A binder for this site on a response regulatory domain-containing protein from Gammaproteobacteria has to reconcile two kinds of chemistry. Helices present a largely nonpolar patch of proline, alanine, leucine and phenylalanine, interspersed with histidines, while acidic loops and an arginine line its edges. Covering the patch releases water, but covering a charge without giving it a partner is costly.

The target sequence: MNDNTNIIIVDDDPAHIALVKRNLSKCGLAKNITTFNSGQQVLDFVYNKGEFAEQSPPQQILILLDINMPGINGIEVLKTLKNQVASQHIPVIMLTTSDDPAEIDTCFQLGCNAYLVKPVEHQQFAEKIQELGHFLTATQIPRFVS

The starting binder, an antibody Fv: VH: QVQLQESGPGLVAPSQSLSITCTVSGFSLTSSAVNWVRQPPGKGLEWLGMIEPKGDTHYNSALKSRLSISKDNSKSQVFLKMNSLHTDDTARYYCARLSLKILSYWGQGTTVTVSS VL: DIVLTQSPASLSASVGETVTITCRASGNIDFYLAWYQQKQGKSPQLLVYYEDNLADGVPSRFSGSGSGTQYSLKINSLQPDDFGSYYCQHAENSIVTFGGGTKLEIK

Predicted starting complex, target first:
Amino acid sequence: MNDNTNIIIVDDDPAHIALVKRNLSKCGLAKNITTFNSGQQVLDFVYNKGEFAEQSPPQQILILLDINMPGINGIEVLKTLKNQVASQHIPVIMLTTSDDPAEIDTCFQLGCNAYLVKPVEHQQFAEKIQELGHFLTATQIPRFVS
Amino acid sequence: QVQLQESGPGLVAPSQSLSITCTVSGFSLTSSAVNWVRQPPGKGLEWLGMIEPKGDTHYNSALKSRLSISKDNSKSQVFLKMNSLHTDDTARYYCARLSLKILSYWGQGTTVTVSS
Amino acid sequence: DIVLTQSPASLSASVGETVTITCRASGNIDFYLAWYQQKQGKSPQLLVYYEDNLADGVPSRFSGSGSGTQYSLKINSLQPDDFGSYYCQHAENSIVTFGGGTKLEIK
Repeated sequence: MNDNTNIIIVDDDPAHIALVKRNLSKCGLAKNITTFNSGQQVLDFVYNKGEFAEQSPPQQILILLDINMPGINGIEVLKTLKNQVASQHIPVIMLTTSDDPAEIDTCFQLGCNAYLVKPVEHQQFAEKIQELGHFLTATQIPRFVS
Repeated sequence: QVQLQESGPGLVAPSQSLSITCTVSGFSLTSSAVNWVRQPPGKGLEWLGMIEPKGDTHYNSALKSRLSISKDNSKSQVFLKMNSLHTDDTARYYCARLSLKILSYWGQGTTVTVSS
Repeated sequence: DIVLTQSPASLSASVGETVTITCRASGNIDFYLAWYQQKQGKSPQLLVYYEDNLADGVPSRFSGSGSGTQYSLKINSLQPDDFGSYYCQHAENSIVTFGGGTKLEIK
């Protein structure tokens, strides 16, 4: 992953956001992390609406997306992103506490790129996120193609 | 929205038992621990205990013999029971969600008065 | 079990002043220290967590700091809405511990 890639963390739980950010920063990914606490915020960001009117999204983004959020949940966000030509290329990694096989299958059918289950225990959580961070530093992601 | 709401009896006589229900929404009881905290009038916060996602319970050692915490995951409810009430148990009782060591969301609390 | 010793127990200050509240842990708690604000008659609310992260909607005049066993909450330029009680908290080994609290009053 290059320095121009923006990692977007979407989760309504402030503890999860802070530990994901902290552990990705340990992998050298700190420069380009943006966080949102709702599904509506990330959709507004991607589509230049609401508080993000007059902003262009970065050309390379990767979304780490929680499912269980009040309002627009992560499955609804994933579905919206993958049904639009302008956003369907954006890689989406589900990062969520749900391990339900039916939800996993649904997310892959909707087009998520990976599905990771967040452990509830804080040391295992940190280890899982560091594994993700190492994987991300070794990978290439798509650019926006206008 | 993540919400927690306590429902309790208000007034209880000494030596009786207290039962309080915490109803939660916006998160699953299988992913986060729920804690009980009380605050006597004019005093600080006192942790009572918690129930973990898998159902294990932990209690304040000073109160352990009188406390029982249980839950019903399908109803999104956590239950606090305290036996052998004293007037010193008069307090506001809160439930709160613990996630990764942080009590990020609290109920409004319910006041319980223990009096003859 | 970890014991949190919070000081001062009470503090009088004027609007516009800067105050600092401390929380000392009986053992190393790394960065797993949270601060809660409780206004009169309200439930506690998360203010600062993991030592120095501000909760959503908390003004930047609040700041947390510390490491190991010694932690502080600093409030710059006190506003009328800042008066109330403040608690530090740690969780370890399925035990939650609160500091004794600091009551911040208008002078």

Binder residues are marked HC for heavy chain or LC for light chain, and unmarked residues belong to the target. Numbering runs sequentially along each chain and follows no antibody scheme. All structures and binding effects here come from computation, not measurement. Each design is made from and compared with the current lead, initially the starting binder.

## Design 1: HC S104->D

Once HC S104->D is introduced, the antibody is predicted to become a far weaker binder. The original serine, in CDR-H3, rests against P14. The mutant cannot be placed reliably on the target, so its contacts are unknown. A new negative charge near D13 may be unwelcome, at a cost that would depend on the surrounding interface. The serine stays.

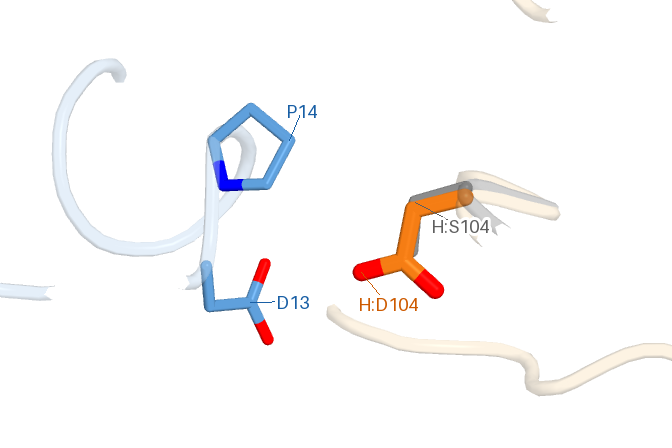
HC S104->D near target D13 and P14, with the variant laid onto the earlier pose, the old side chain gray, the new one orange and target residues blue. Dashes in these pictures mark polar contacts in a single prediction; the description keeps to bonds found in a majority of the models.

## Design 2: LC F31->I

For LC F31->I, the computation gives weaker binding. This CDR-L1 phenylalanine lies against L19 and R22, whereas the isoleucine mutant has no dependable pose. A flat ring can cover both a leucine and the long arm of an arginine, and a branched side chain may fit them less well despite being hydrophobic. The mutation is dropped.

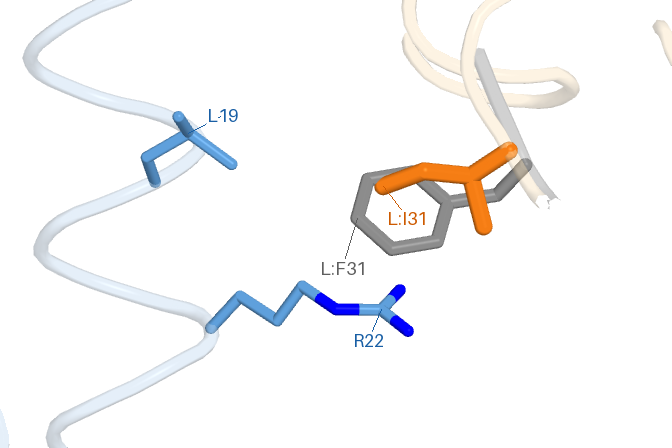
LC F31->I beside target L19 and R22.

## Design 3: HC K101->G

The HC K101->G mutant is expected to bind more avidly than the current lead, and replaces it. The CDR-H3 lysine leans on H122, which glycine only grazes. The binder shifts, and LC E51 and LC D52 in CDR-L2 form salt bridges with R22, while the heavy chain gives up some packing on T97, A15 and P14. Removing a long side chain plausibly frees the antibody to settle where its charges pair better.

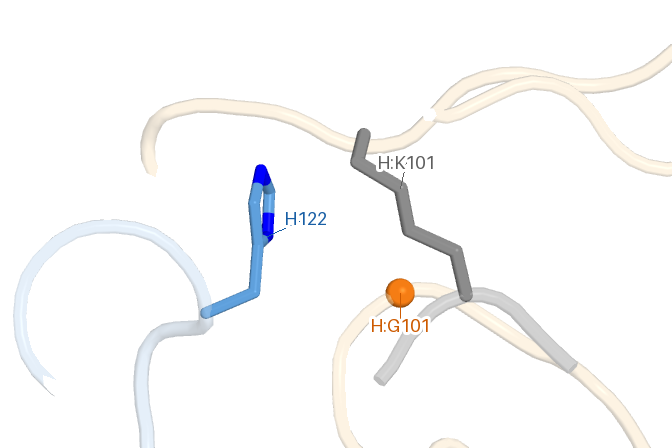
HC K101->G beside target H122.

## Design 4: LC A91->G

With LC A91->G in place, the antibody becomes a tighter binder in the model. This CDR-L3 position hardly reaches H122 before or after, and the differences lie elsewhere. HC R97 gains a salt bridge with D12, HC V2 meets P70 and HC L100 regains A15, although the HC S99 hydrogen bond to H16 and the LC D52 bridge to R22 disappear. Losing the methyl group may give the loops room or flexibility to adjust. The current lead now carries both glycines.

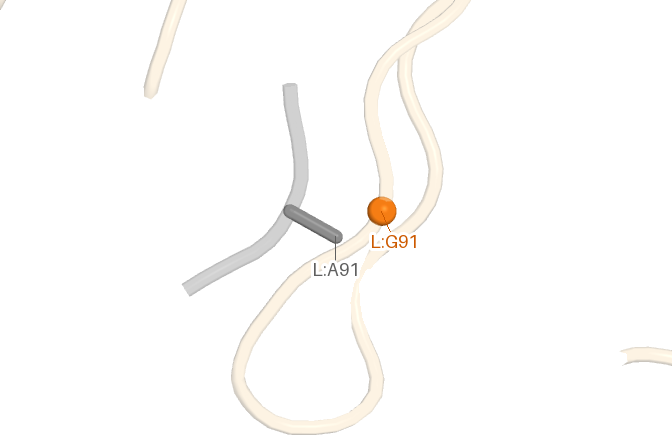
LC A91->G, with no target residue near enough to draw.

## Design 5: HC Y105->H / LC Y32->S

Computed for HC Y105->H / LC Y32->S: much weaker binding. HC Y105 in CDR-H3 hydrogen-bonds to the backbone of D12, but the shorter histidine finds no lasting contact. LC Y32 in CDR-L1 covers L19 and H122, and serine keeps only H122. HC L100 also comes away from A15 and H122. Either mutation could be responsible, and neither is kept.

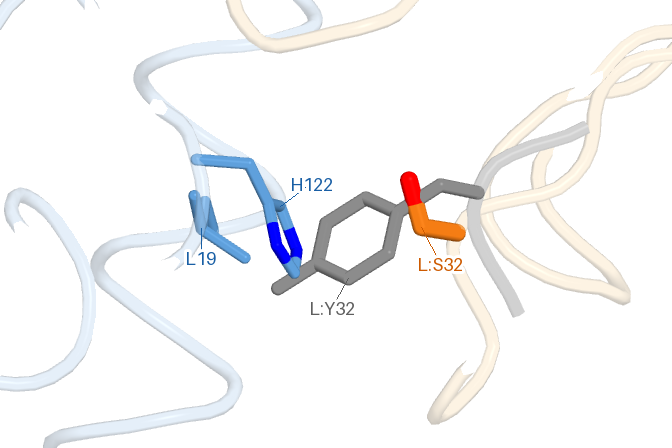
LC Y32->S beside target L19 and H122.

## Design 6: LC Y32->N / LC Y49->F

The LC Y32->N / LC Y49->F mutant is predicted to bind about as well as the current lead, which stays. Asparagine holds H122 but loses L19. At framework position LC 49, phenylalanine keeps the tyrosine's contact with P14 and adds A18. LC Y50 picks up R22 and H122, while HC R97 loses D12. Gains may be offsetting losses, so an even result does not show that each mutation is harmless alone.

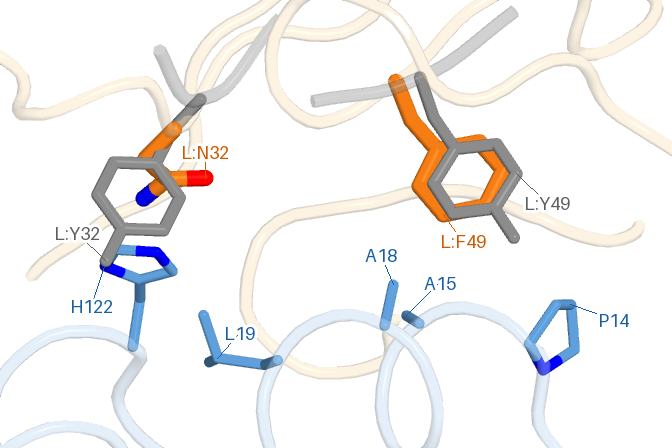
LC Y49->F / LC Y32->N with target P14, A15, A18, L19 and H122.

## Design 7: HC S104->D

Once HC S104->D is introduced into the lead bearing both glycines, predicted binding is essentially neither tighter nor weaker. Serine's packing on P14 gives way to a carboxylate near the like charge of D13. HC R97 loses its bridge to D12, and HC S99 recovers its hydrogen bond to H16. The mutation is not adopted, but compare design 1: the repositioned interface seems to tolerate a change that the starting one does not.

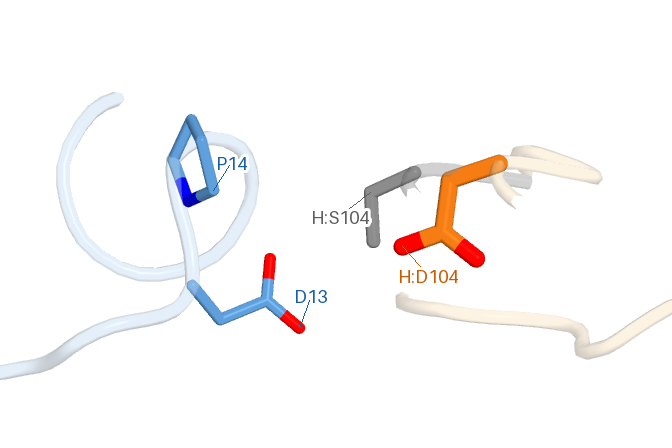
HC S104->D beside target D13 and P14.

## Design 8: LC Y32->Q

For LC Y32->Q, computed binding is far weaker, and the tyrosine stays. Glutamine touches H122 and even hydrogen-bonds to it, but no longer reaches L19, and HC L100 loses its own contact with H122. Losing L19 is unlikely to be the whole explanation, since asparagine also loses it in design 6. The ring may additionally help organize the packing around H122.

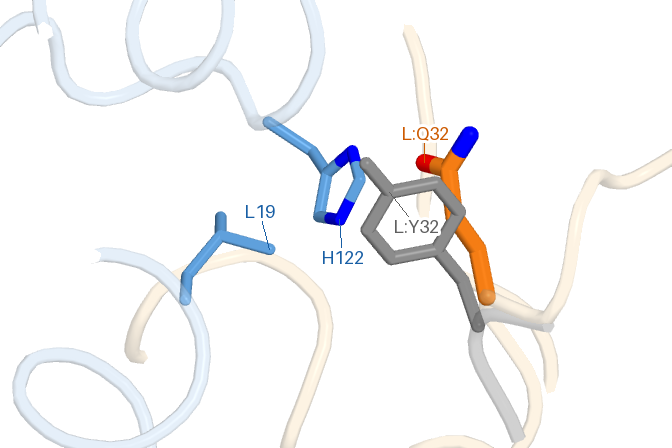
LC Y32->Q beside target L19 and H122.

## Design 9: HC S32->Y / LC G91->I

The HC S32->Y / LC G91->I mutant is expected to bind less avidly than the current lead. In CDR-H1, tyrosine reaches T97 where serine has no stable partner, and isoleucine at LC 91 presses against E121. The binder moves, gaining heavy-chain packing on V120 but breaking the HC R97 salt bridges to D12 and D13. The added bulk appears to buy nonpolar contact at the expense of more valuable charge pairing. Both mutations are discarded.

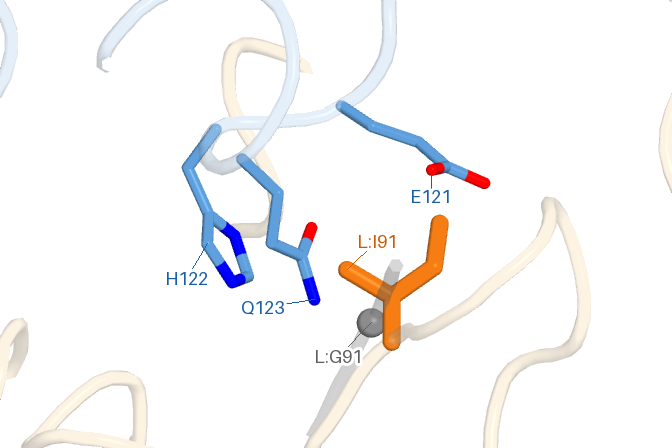
LC G91->I near target E121, H122 and Q123, with the old binder laid onto the new pose.

## Design 10: HC G26->R / LC Y49->H

With HC G26->R / LC Y49->H, the antibody is modelled as a weaker binder. The CDR-H1 glycine skims M69 and P70, and arginine finds no steady partner. Histidine at LC 49 still meets P14. LC D52 regains R22, but HC R97 loses D12, HC V2 leaves P70 and LC D56 loses its hydrogen bond to N37. These scattered changes do not single out either mutation, and the current lead stands.

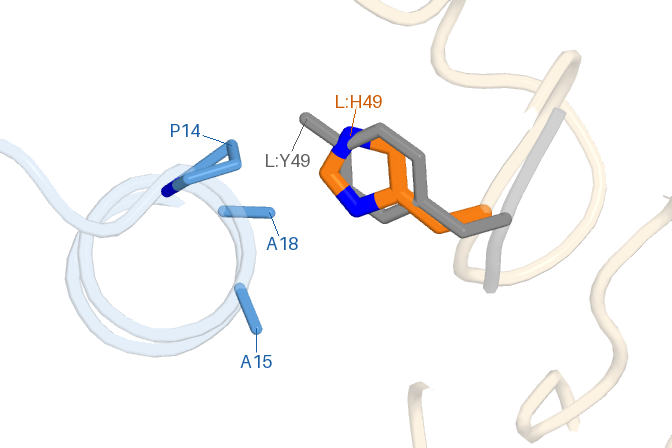
LC Y49->H beside target P14, A15 and A18.

## Design 11: LC D56->E

Computed for LC D56->E: essentially unaltered binding. The CDR-L2 aspartate hydrogen-bonds to N37, whereas glutamate, longer by a methylene, only brushes it. The bond from HC Y105 to the D12 backbone also goes. Such hydrogen bonds may be worth little if water can readily replace them. The aspartate is retained.

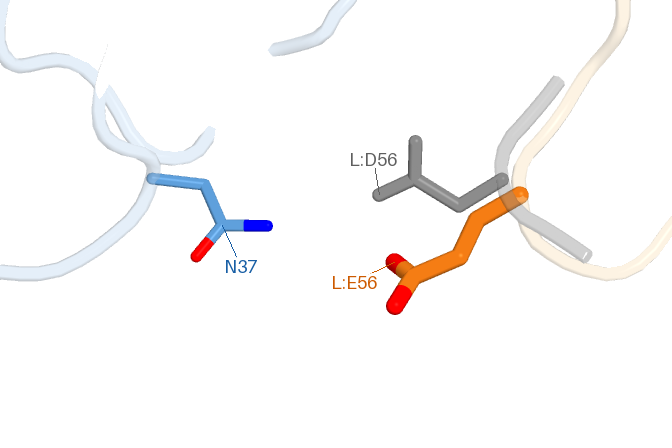
LC D56->E beside target N37.

## Design 12: LC Y32->Q / LC N93->Y

The LC Y32->Q / LC N93->Y mutant is predicted to bind far less avidly than the current lead and is set aside. Glutamine again keeps H122 without L19. In CDR-L3, tyrosine exchanges a backbone hydrogen bond with E121 for packing on V120 and E121. HC L100 loses H122, LC F31 loses L19 and LC E51 loses R22. Design 8 suggests that glutamine suffices to explain the drop, and the new tyrosine does not rescue it.

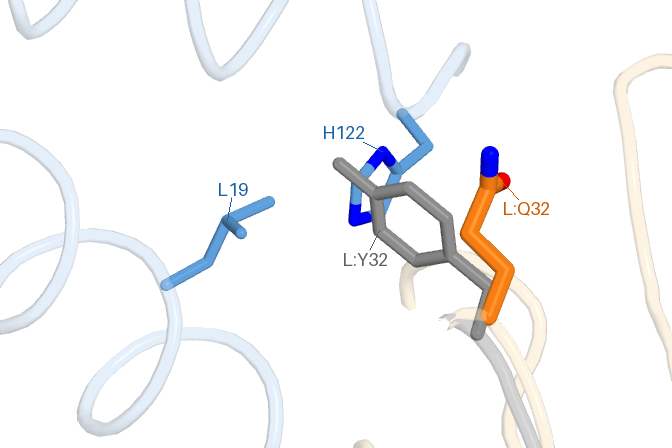
LC Y32->Q with target L19 and H122.

## Design 13: LC Y49->L / LC S94->G

Once LC Y49->L / LC S94->G is introduced, the antibody becomes a tighter binder by prediction, and both mutations enter the current lead. Leucine covers P14 and A15, where tyrosine meets only P14. LC L46 now also reaches P14, and HC S104 hydrogen-bonds to D13. In CDR-L3, serine and glycine alike scarcely touch E121. A compact aliphatic side chain may seat the helix more snugly, but the glycine could contribute through loop flexibility, so the credit belongs to the pair.

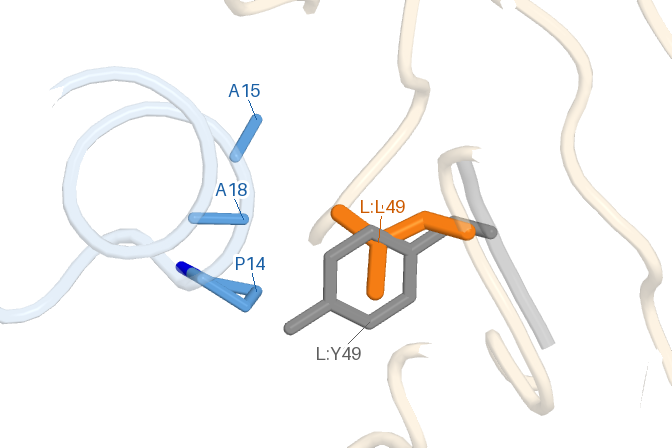
LC Y49->L beside target P14, A15 and A18.

## Design 14: LC G91->E

For LC G91->E, the computation gives weaker binding. Glutamate makes backbone and side-chain hydrogen bonds to H122, which glycine hardly touches, and CDR-L2 gains polar contacts with R22. However, HC R97 loses D12 and HC V2 loses P70. The new bonds may not repay the cost of fitting a larger, charged group here and stripping away its water. Glycine stays.

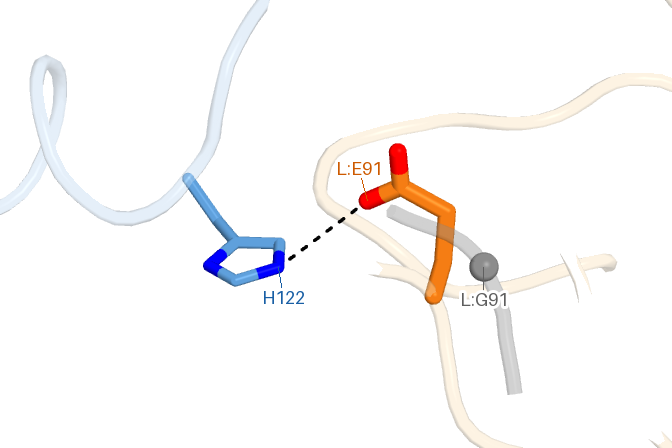
LC G91->E beside target H122.

## Design 15: HC H58->N / LC G91->E

The HC H58->N / LC G91->E mutant is expected to bind less avidly than the current lead and is not kept. Neither residue at HC 58, in CDR-H2, engages the target consistently. Glutamate repeats its hydrogen bonds to H122, while HC S104 loses D13 and HC V2 loses P70. The resemblance to design 14 points to the glutamate as the likely cause.

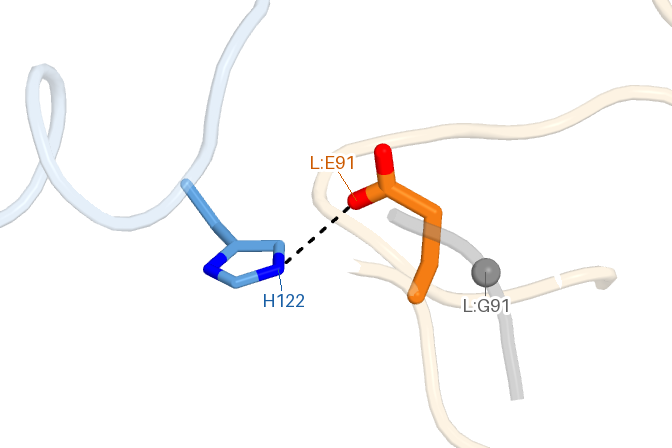
LC G91->E with target H122.

## Design 16: HC R97->H / HC L100->W

With HC R97->H / HC L100->W in CDR-H3, the antibody is predicted to become a far weaker binder. Arginine bridges D12 and D13, but histidine, shorter and mostly neutral, only grazes D13. Leucine nestles among A15, H16, L19, H122 and F125. Tryptophan gives up A15 while adding K118 and hydrogen bonds to the backbone of P119 and V120. The lost salt bridges are a plausible cause, though the large ring may also be a burden. Neither mutation is carried forward.

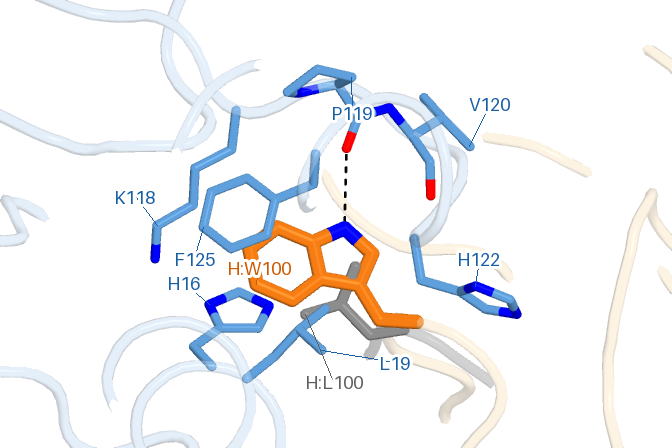
HC L100->W among target H16, L19, K118, P119, V120, H122 and F125.

## Design 17: HC I102->L / LC L49->Y

Computed for HC I102->L / LC L49->Y: weaker binding, leaving the current lead in place. Either isomer at HC 102 in CDR-H3 contacts A15. The restored tyrosine merely skims P14 and A18, where leucine sits against P14 and A15. HC S104 also loses D13, and HC R97 loses D12. This supports a preference for leucine at LC 49, although that position again changes alongside another.

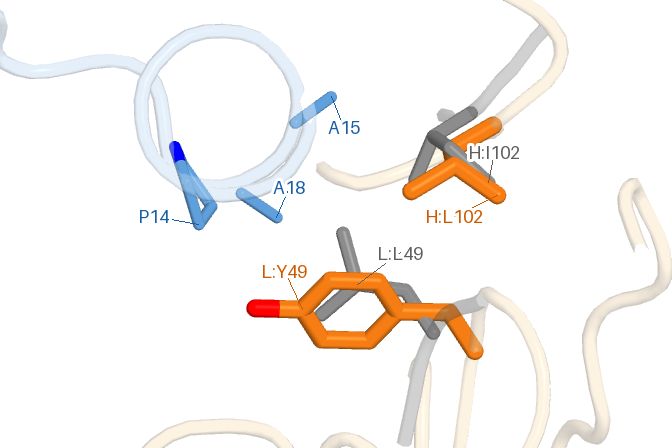
LC L49->Y / HC I102->L with target P14, A15 and A18.

## What the target favors

The best binder overall is design 13, which carries HC K101->G / LC Y49->L / LC A91->G / LC S94->G and is predicted to bind far more tightly than the starting antibody.

Its sequence: VH: QVQLQESGPGLVAPSQSLSITCTVSGFSLTSSAVNWVRQPPGKGLEWLGMIEPKGDTHYNSALKSRLSISKDNSKSQVFLKMNSLHTDDTARYYCARLSLGILSYWGQGTTVTVSS VL: DIVLTQSPASLSASVGETVTITCRASGNIDFYLAWYQQKQGKSPQLLVLYEDNLADGVPSRFSGSGSGTQYSLKINSLQPDDFGSYYCQHGENGIVTFGGGTKLEIK

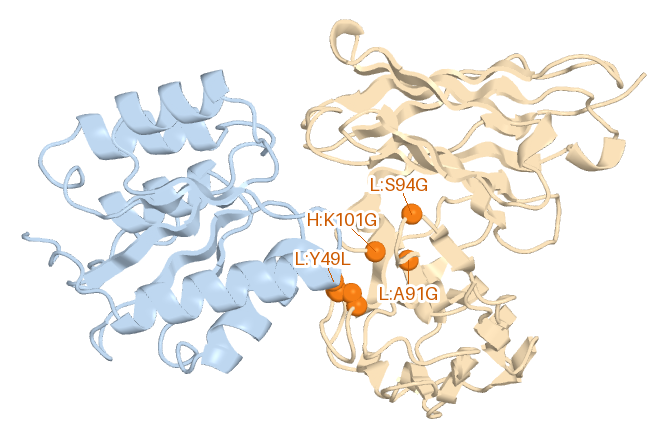
The whole final complex, with the target pale blue, the binder pale orange and the side chains that differ from the start as orange spheres.

The predictions favor a closely fitted nonpolar center. HC L100 sits among A15, H16, L19, H122 and F125, while the rings of LC F31, LC Y32 and LC Y50 surround L19. Keep LC 31 and LC 32 aromatic, since the single substitutions tried there weaken predicted binding. Against P14 and A15, leucine appears to suit LC 49, though the evidence comes only from paired mutations.

Around that center, the models favor complementary polar groups: arginine at HC 97 for D12 and D13, small hydroxyl side chains at HC 99 and HC 104 for D13, tyrosine at HC 105 for the D12 backbone, and an acid at LC 51 for R22. LC 56 accepts either acid.

Finally, the predictions favor glycine at HC 101 and LC 91, both near H122. Avoid bulk or charge at LC 91, an aspartate at HC 104, which brings no predicted gain in either setting, and new contacts that come at the price of the HC R97 salt bridges or the packing around HC L100.